Stepwise mutation of a nanobody against an Actinomycetes carrier domain-containing protein

Target, the carrier domain-containing protein from Actinomycetes (possibly one domain of it): MTSTQSTHSEVFTVVREVVSDILPEVTDIPGHKHLKDLGADSVDRVEIILALMDHFGVQAPMSDFSAVPDVDRLVAFLAERSTR

Starting nanobody, numbered sequentially rather than by an antibody scheme: QVQLQESGGGLVQAGGSLRLSCAASGTDISLAIVGWYRQAPGKEREFVATILTNGTTYYADSVKGRFTISRDNAKNTVYLQMNSLKPEDTAVYYCAVGRALSVERPSIPRYWGQGTQVTVSS

All structures and mutation effects were predicted computationally, and none was measured.

Step 1 made p.Arg110Lys in the binder's CDR3. With it, the starting design was predicted to be roughly matched as a binder, and so remained the working design. Arginine had formed a salt bridge with target Asp44 and rested against Glu47, whereas lysine paired with Glu47. Either cation apparently suited this acidic patch.

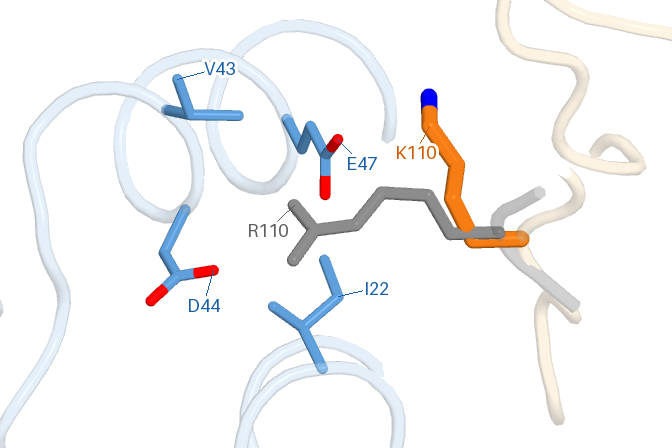
Binder p.Arg110Lys near target Asp44 and Glu47, with the old side chain gray, the new one orange and target residues blue. Here and below, any dashes link polar atoms that lie close in one sampled model; a bond that most other predictions lack is treated as absent in the text.

Step 2 made p.Glu104Asp in CDR3. The computed call was better, and the mutation was kept. Neither acid touched the target steadily, so the contacts did not explain the gain.

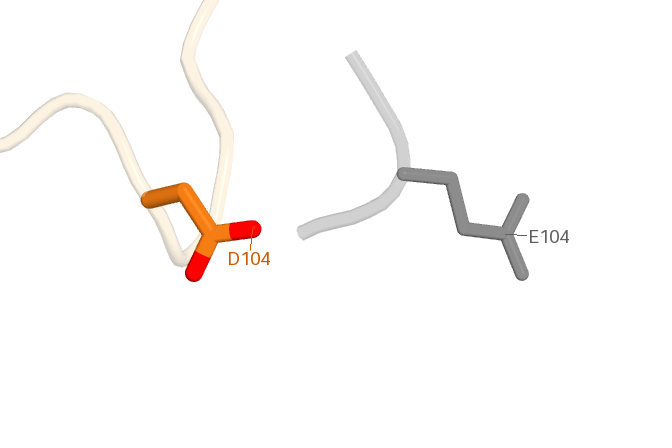
Binder p.Glu104Asp, with the old binder laid onto the new pose and no target residue close enough to draw.

Step 3 combined p.Arg99Tyr and p.Leu101Gln in CDR3. The pair seemed to leave predicted affinity lower and was dropped. Arg99 had no steady contact in the working design, while tyrosine reached target Ala51. Leu101 had lain against target Val18 and His55; glutamine left Val18 and hydrogen-bonded to the backbone of Asp54 and His55. Trading a nonpolar contact for polar ones may have hurt, but the two effects were not separated.

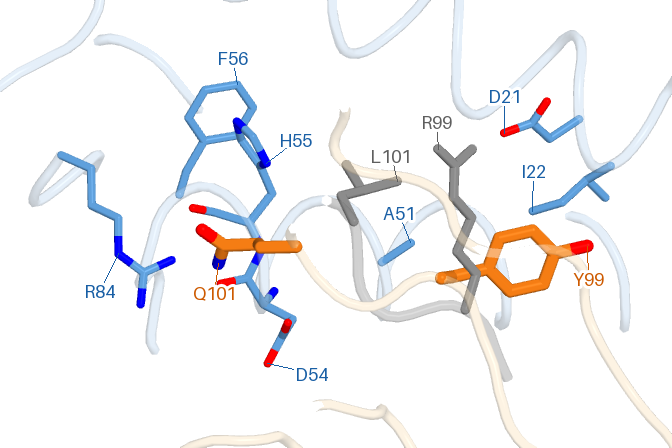
Binder p.Arg99Tyr and p.Leu101Gln near target Asp21, Ala51, Asp54 and His55.

Step 4 made p.Leu52Thr in CDR2. Carrying it, the binder was expected to attach less firmly, so leucine stayed. Leucine had covered target Leu50 and Asp54, and the shorter threonine held neither. The pose shifted, and although new contacts formed elsewhere, binder Thr53 lost its hydrogen bonds to target Asp54. Position 52 probably needed a longer nonpolar side chain to seat CDR2.

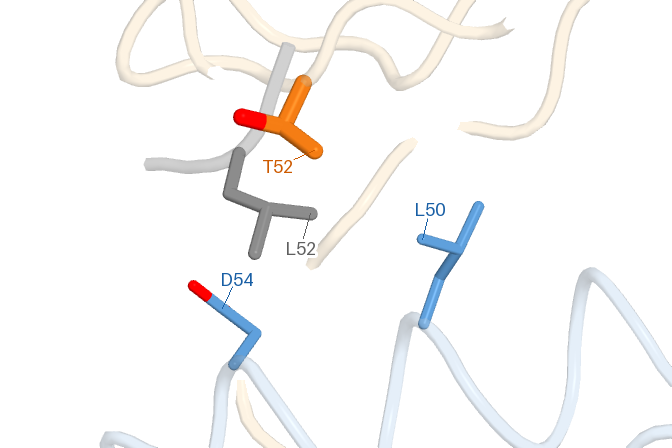
Binder p.Leu52Thr beside target Leu50 and Asp54.

Step 5, p.Pro106Asn in CDR3, was annotated as about neutral for predicted affinity and was not kept. Neither residue made a steady contact with the target.

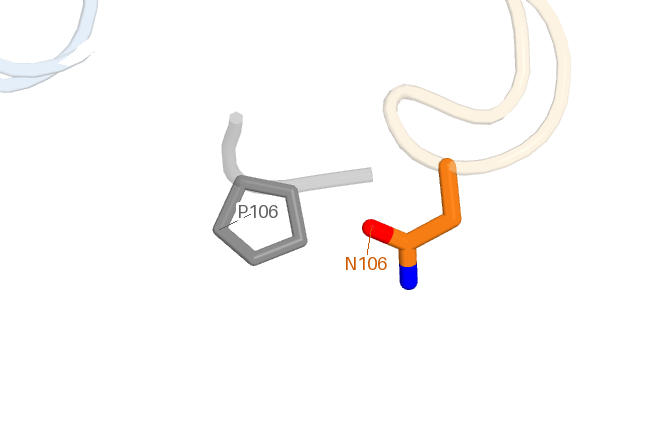
Binder p.Pro106Asn, with the old binder laid onto the new pose and no target residue within drawing range.

Step 6 made p.Thr50Arg in CDR2. The working design was predicted to remain by far the better binder. Threonine had touched target Leu50, but the variant could not be placed on the target with confidence. A charge beside that leucine may have been poorly tolerated, though there were no reliable new contacts to check this against.

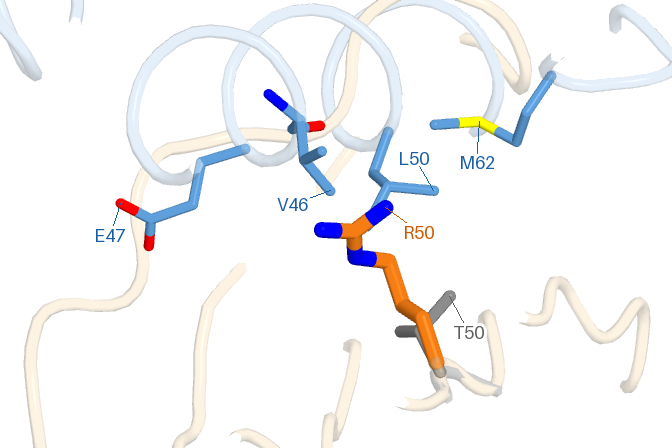
Binder p.Thr50Arg laid onto the earlier design's pose, near target Val46, Glu47, Leu50 and Met62.

Step 7 combined p.Leu52Met in CDR2 with p.Gly98Leu in CDR3. The computed call was better, and both entered the working design. Methionine preserved the contacts with target Leu50 and Asp54 and added Met53. Leu98 lay against target Glu47, where glycine had offered no contact. Binder Ile108 also gained packing with target Val18 and a backbone hydrogen bond to Asp21. Fuller packing on the target's helices plausibly helped, although neither mutation could be credited alone.

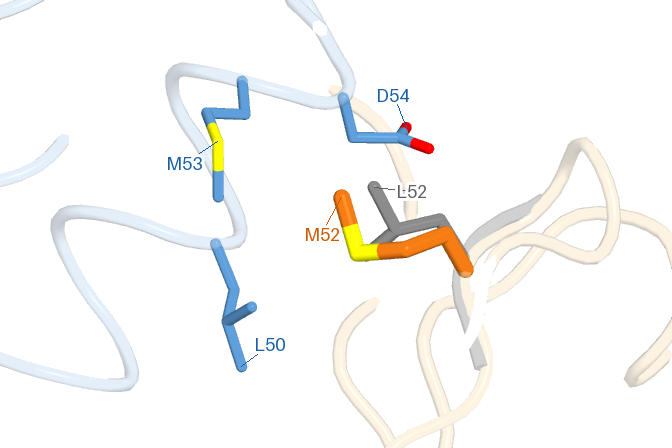
Binder p.Leu52Met beside target Leu50, Met53 and Asp54.

Step 8 combined p.Tyr58Arg in CDR2 with p.Leu101Gly in CDR3. These appeared to leave modelled affinity far lower and were discarded. Tyr58 had spanned target Leu50, Met53 and Met62. Arginine still hydrogen-bonded to the target backbone but, of those three, touched only Met53. Glycine gave up leucine's contacts with target Val18 and His55. Both mutations removed packing, so either could have driven the loss.

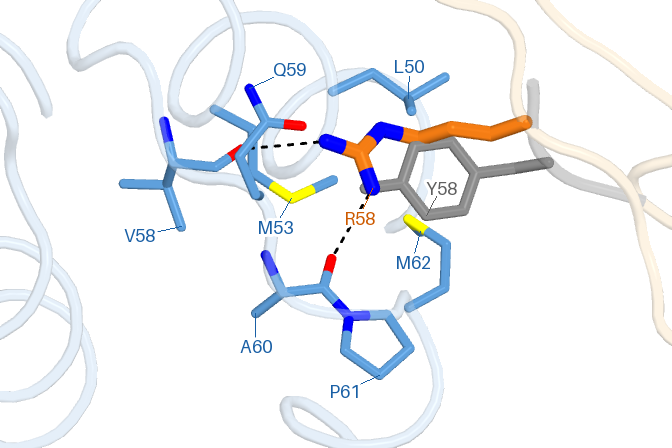
Binder p.Tyr58Arg near target Leu50, Met53, Val58, Ala60 and Met62.

Step 9 made p.Arg110Tyr. With tyrosine there, the binder was predicted to hold the target less firmly, and arginine stayed. By now Arg110 formed salt bridges with target Asp44 and Glu47 and hydrogen-bonded to the Ile22 backbone. Tyrosine only grazed Glu47, and binder Ile108 lost contact with target Val18. The rigid ring may have fitted poorly and disturbed neighbouring packing.

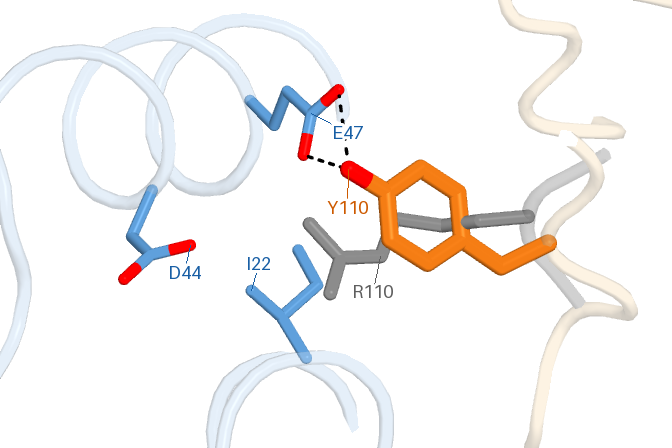
Binder p.Arg110Tyr near target Ile22, Asp44 and Glu47.

Step 10, p.Pro109Asn in CDR3, was annotated as enhancing predicted affinity and was carried forward. Neither residue contacted the target steadily. Elsewhere, binder Arg105 gained a salt bridge with target Glu17, and binder Pro106 met target Val14. Binder Leu101 left target His55, and binder Thr53 lost its backbone hydrogen bond to target Asp54. Removing proline's backbone restraint may have let the loop settle along the target's first helix.

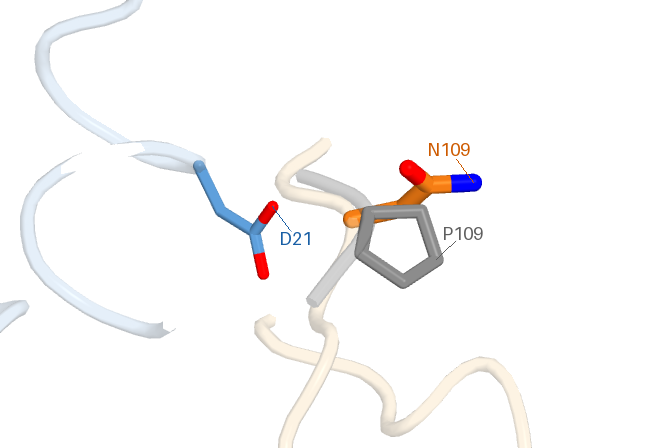
Binder p.Pro109Asn near target Asp21.

Step 11 made p.Ser30Arg in CDR1. The variant was predicted to roughly match the working design as a binder and was set aside. Neither serine nor the much longer arginine engaged the target steadily.

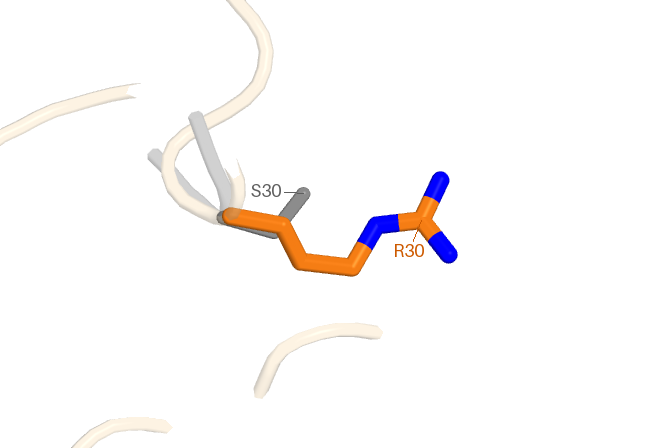
Binder p.Ser30Arg, with no target residue near enough to draw.

Step 12 combined p.Ile33His in CDR1 with p.Ser107Asn in CDR3. The computed call was far worse, and neither was kept. Histidine, like isoleucine, sat against target Leu50 and Asp54, while asparagine, like serine, merely brushed target Asp21. The contacts did not account for so large a drop. A polar ring against target Leu50 was one possible cause, but it was not tested alone.

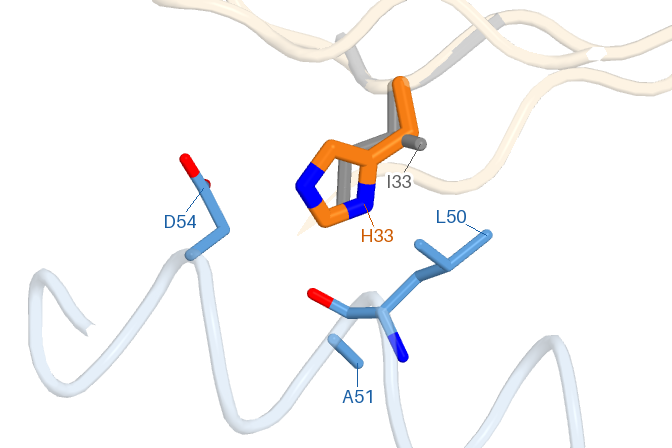
Binder p.Ile33His beside target Leu50, Ala51 and Asp54.

Step 13 combined p.Thr50Tyr with p.Ser107Lys. Together they seemed to leave predicted affinity higher, and both joined the working design. Tyrosine retained the contact with target Leu50 and added packing and a hydrogen bond with Glu47. Lysine replaced serine's glancing contact with target Asp21 by a salt bridge. Either could have supplied the gain. Since tyrosine fitted at binder position 50, bulk alone was unlikely to explain the earlier arginine result.

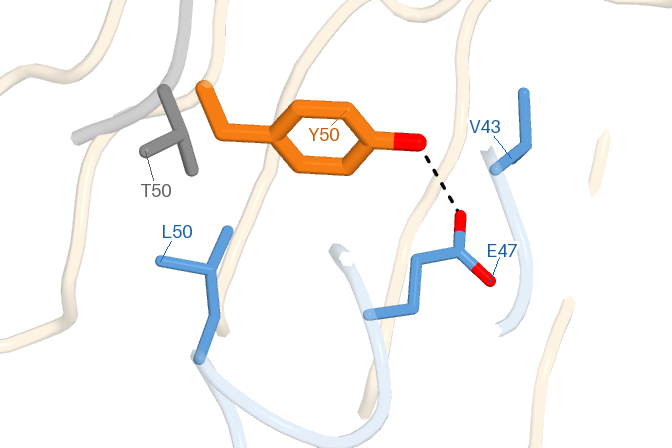
Binder p.Thr50Tyr near target Val43, Glu47 and Leu50.

Step 14 made p.Arg110Leu. Carrying it, the binder was expected to attach about as firmly, and the working design was unchanged. Leucine hardly reached target Glu47, giving up both salt bridges and the hydrogen bond to target Ile22. Those interactions thus looked dispensable here, suggesting that lost charge was not the whole reason for tyrosine's result in step 9.

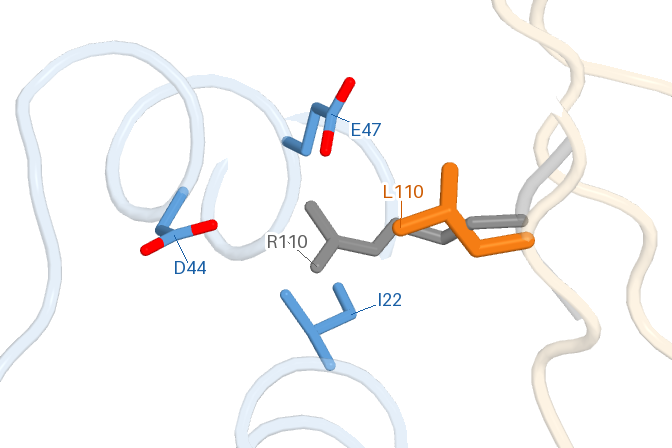
Binder p.Arg110Leu near target Ile22, Asp44 and Glu47.

Step 15, p.Tyr58Asp with p.Leu98Glu, was annotated as greatly reducing predicted affinity and was rejected. Aspartate hydrogen-bonded to the backbone of target Met62 but lost all of tyrosine's packing with Leu50, Met53, Pro61 and Met62. Glu98 still touched target Glu47, now bringing like charges together, and binder Tyr50 lost its hold on that residue. Lost packing and repulsion were both plausible causes, in unknown shares.

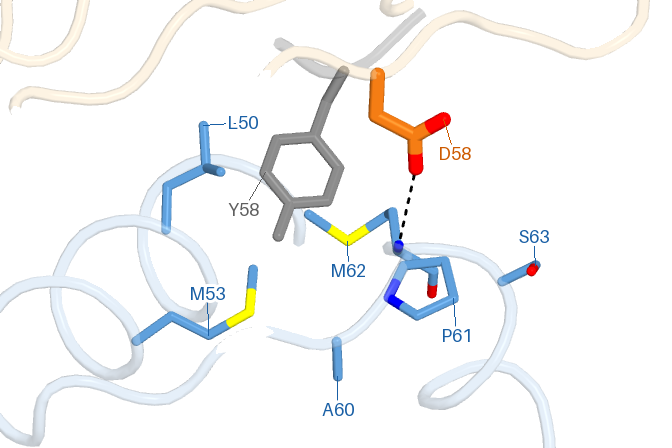
Binder p.Tyr58Asp near target Leu50, Met53, Pro61 and Met62.

Step 16 made p.Ile108Leu in CDR3. The working design was predicted to be about equalled as a binder and was retained. Leucine kept isoleucine's contacts with target Asp21, Ile22 and Ala51 but missed Val18, while binder Arg105 lost its salt bridge to target Glu17. An aliphatic side chain of the same size apparently sufficed.

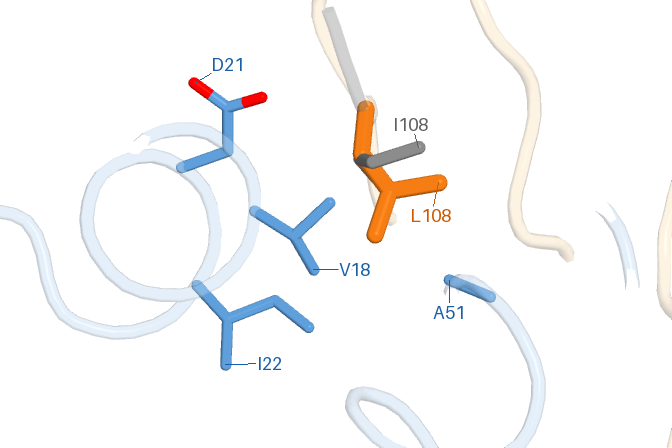
Binder p.Ile108Leu among target Val18, Asp21, Ile22 and Ala51.

Step 17 made p.Ile108Phe. It appeared to leave computed affinity lower, so isoleucine stayed. Phenylalanine touched target Val18 and Ala51 and kept the backbone hydrogen bond to Asp21, but no longer packed against Asp21 or Ile22. The ring probably fitted this site less well than either branched side chain.

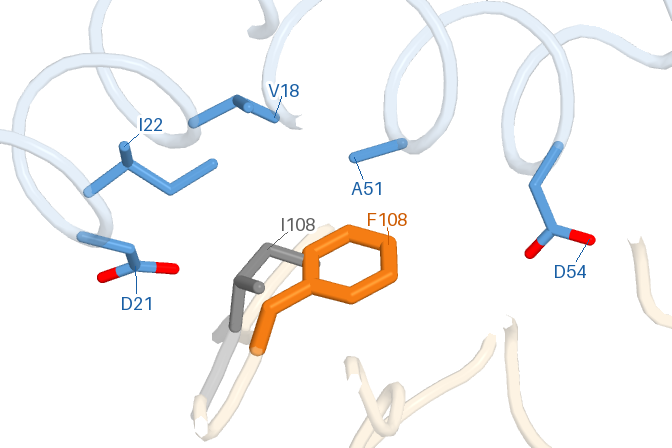
Binder p.Ile108Phe among target Val18, Asp21, Ile22, Ala51 and Asp54.

The best design overall came from step 13 and carried p.Thr50Tyr, p.Leu52Met, p.Gly98Leu, p.Glu104Asp, p.Ser107Lys and p.Pro109Asn. It was predicted to bind far better than the starting nanobody, with a confidently modelled interface.

Final sequence: QVQLQESGGGLVQAGGSLRLSCAASGTDISLAIVGWYRQAPGKEREFVAYIMTNGTTYYADSVKGRFTISRDNAKNTVYLQMNSLKPEDTAVYYCAVLRALSVDRPKINRYWGQGTQVTVSS

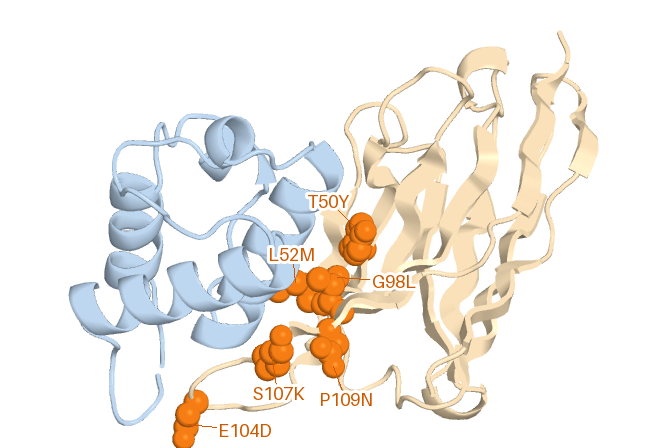
The whole final complex, with the target pale blue, the binder pale orange and side chains that differ from the start as orange spheres.

The predictions favored broad, largely nonpolar coverage of the target helix bearing Glu47, Leu50, Met53 and Asp54. On the binder, that meant aliphatic Ile33, a long nonpolar residue at 52, and Tyr58 extending to target Pro61 and Met62. Binder Tyr50 and Leu98 met target Glu47, and binder Thr53 hydrogen-bonded to target Asp54. Several of these preferences rested on paired mutations. Framework Tyr37, Arg45 and Phe47 covered the target from Asp41 to Val46 but were never varied.

In CDR3, the predictions favored a branched aliphatic residue at 108, facing target Ile22 and Ala51, along with Asp104 and Asn109, which seemed to act indirectly. Binder Arg105, Lys107 and Arg110 met target acids, although the salt bridges at 105 and 110 could be lost without a clear predicted cost. The single changes to avoid were arginine at 50, a short polar residue at 52, and aromatic rings at 108 or 110. Paired mutations also argued, less directly, against histidine at 33, a charged residue at 58, and an acid at 98 facing target Glu47.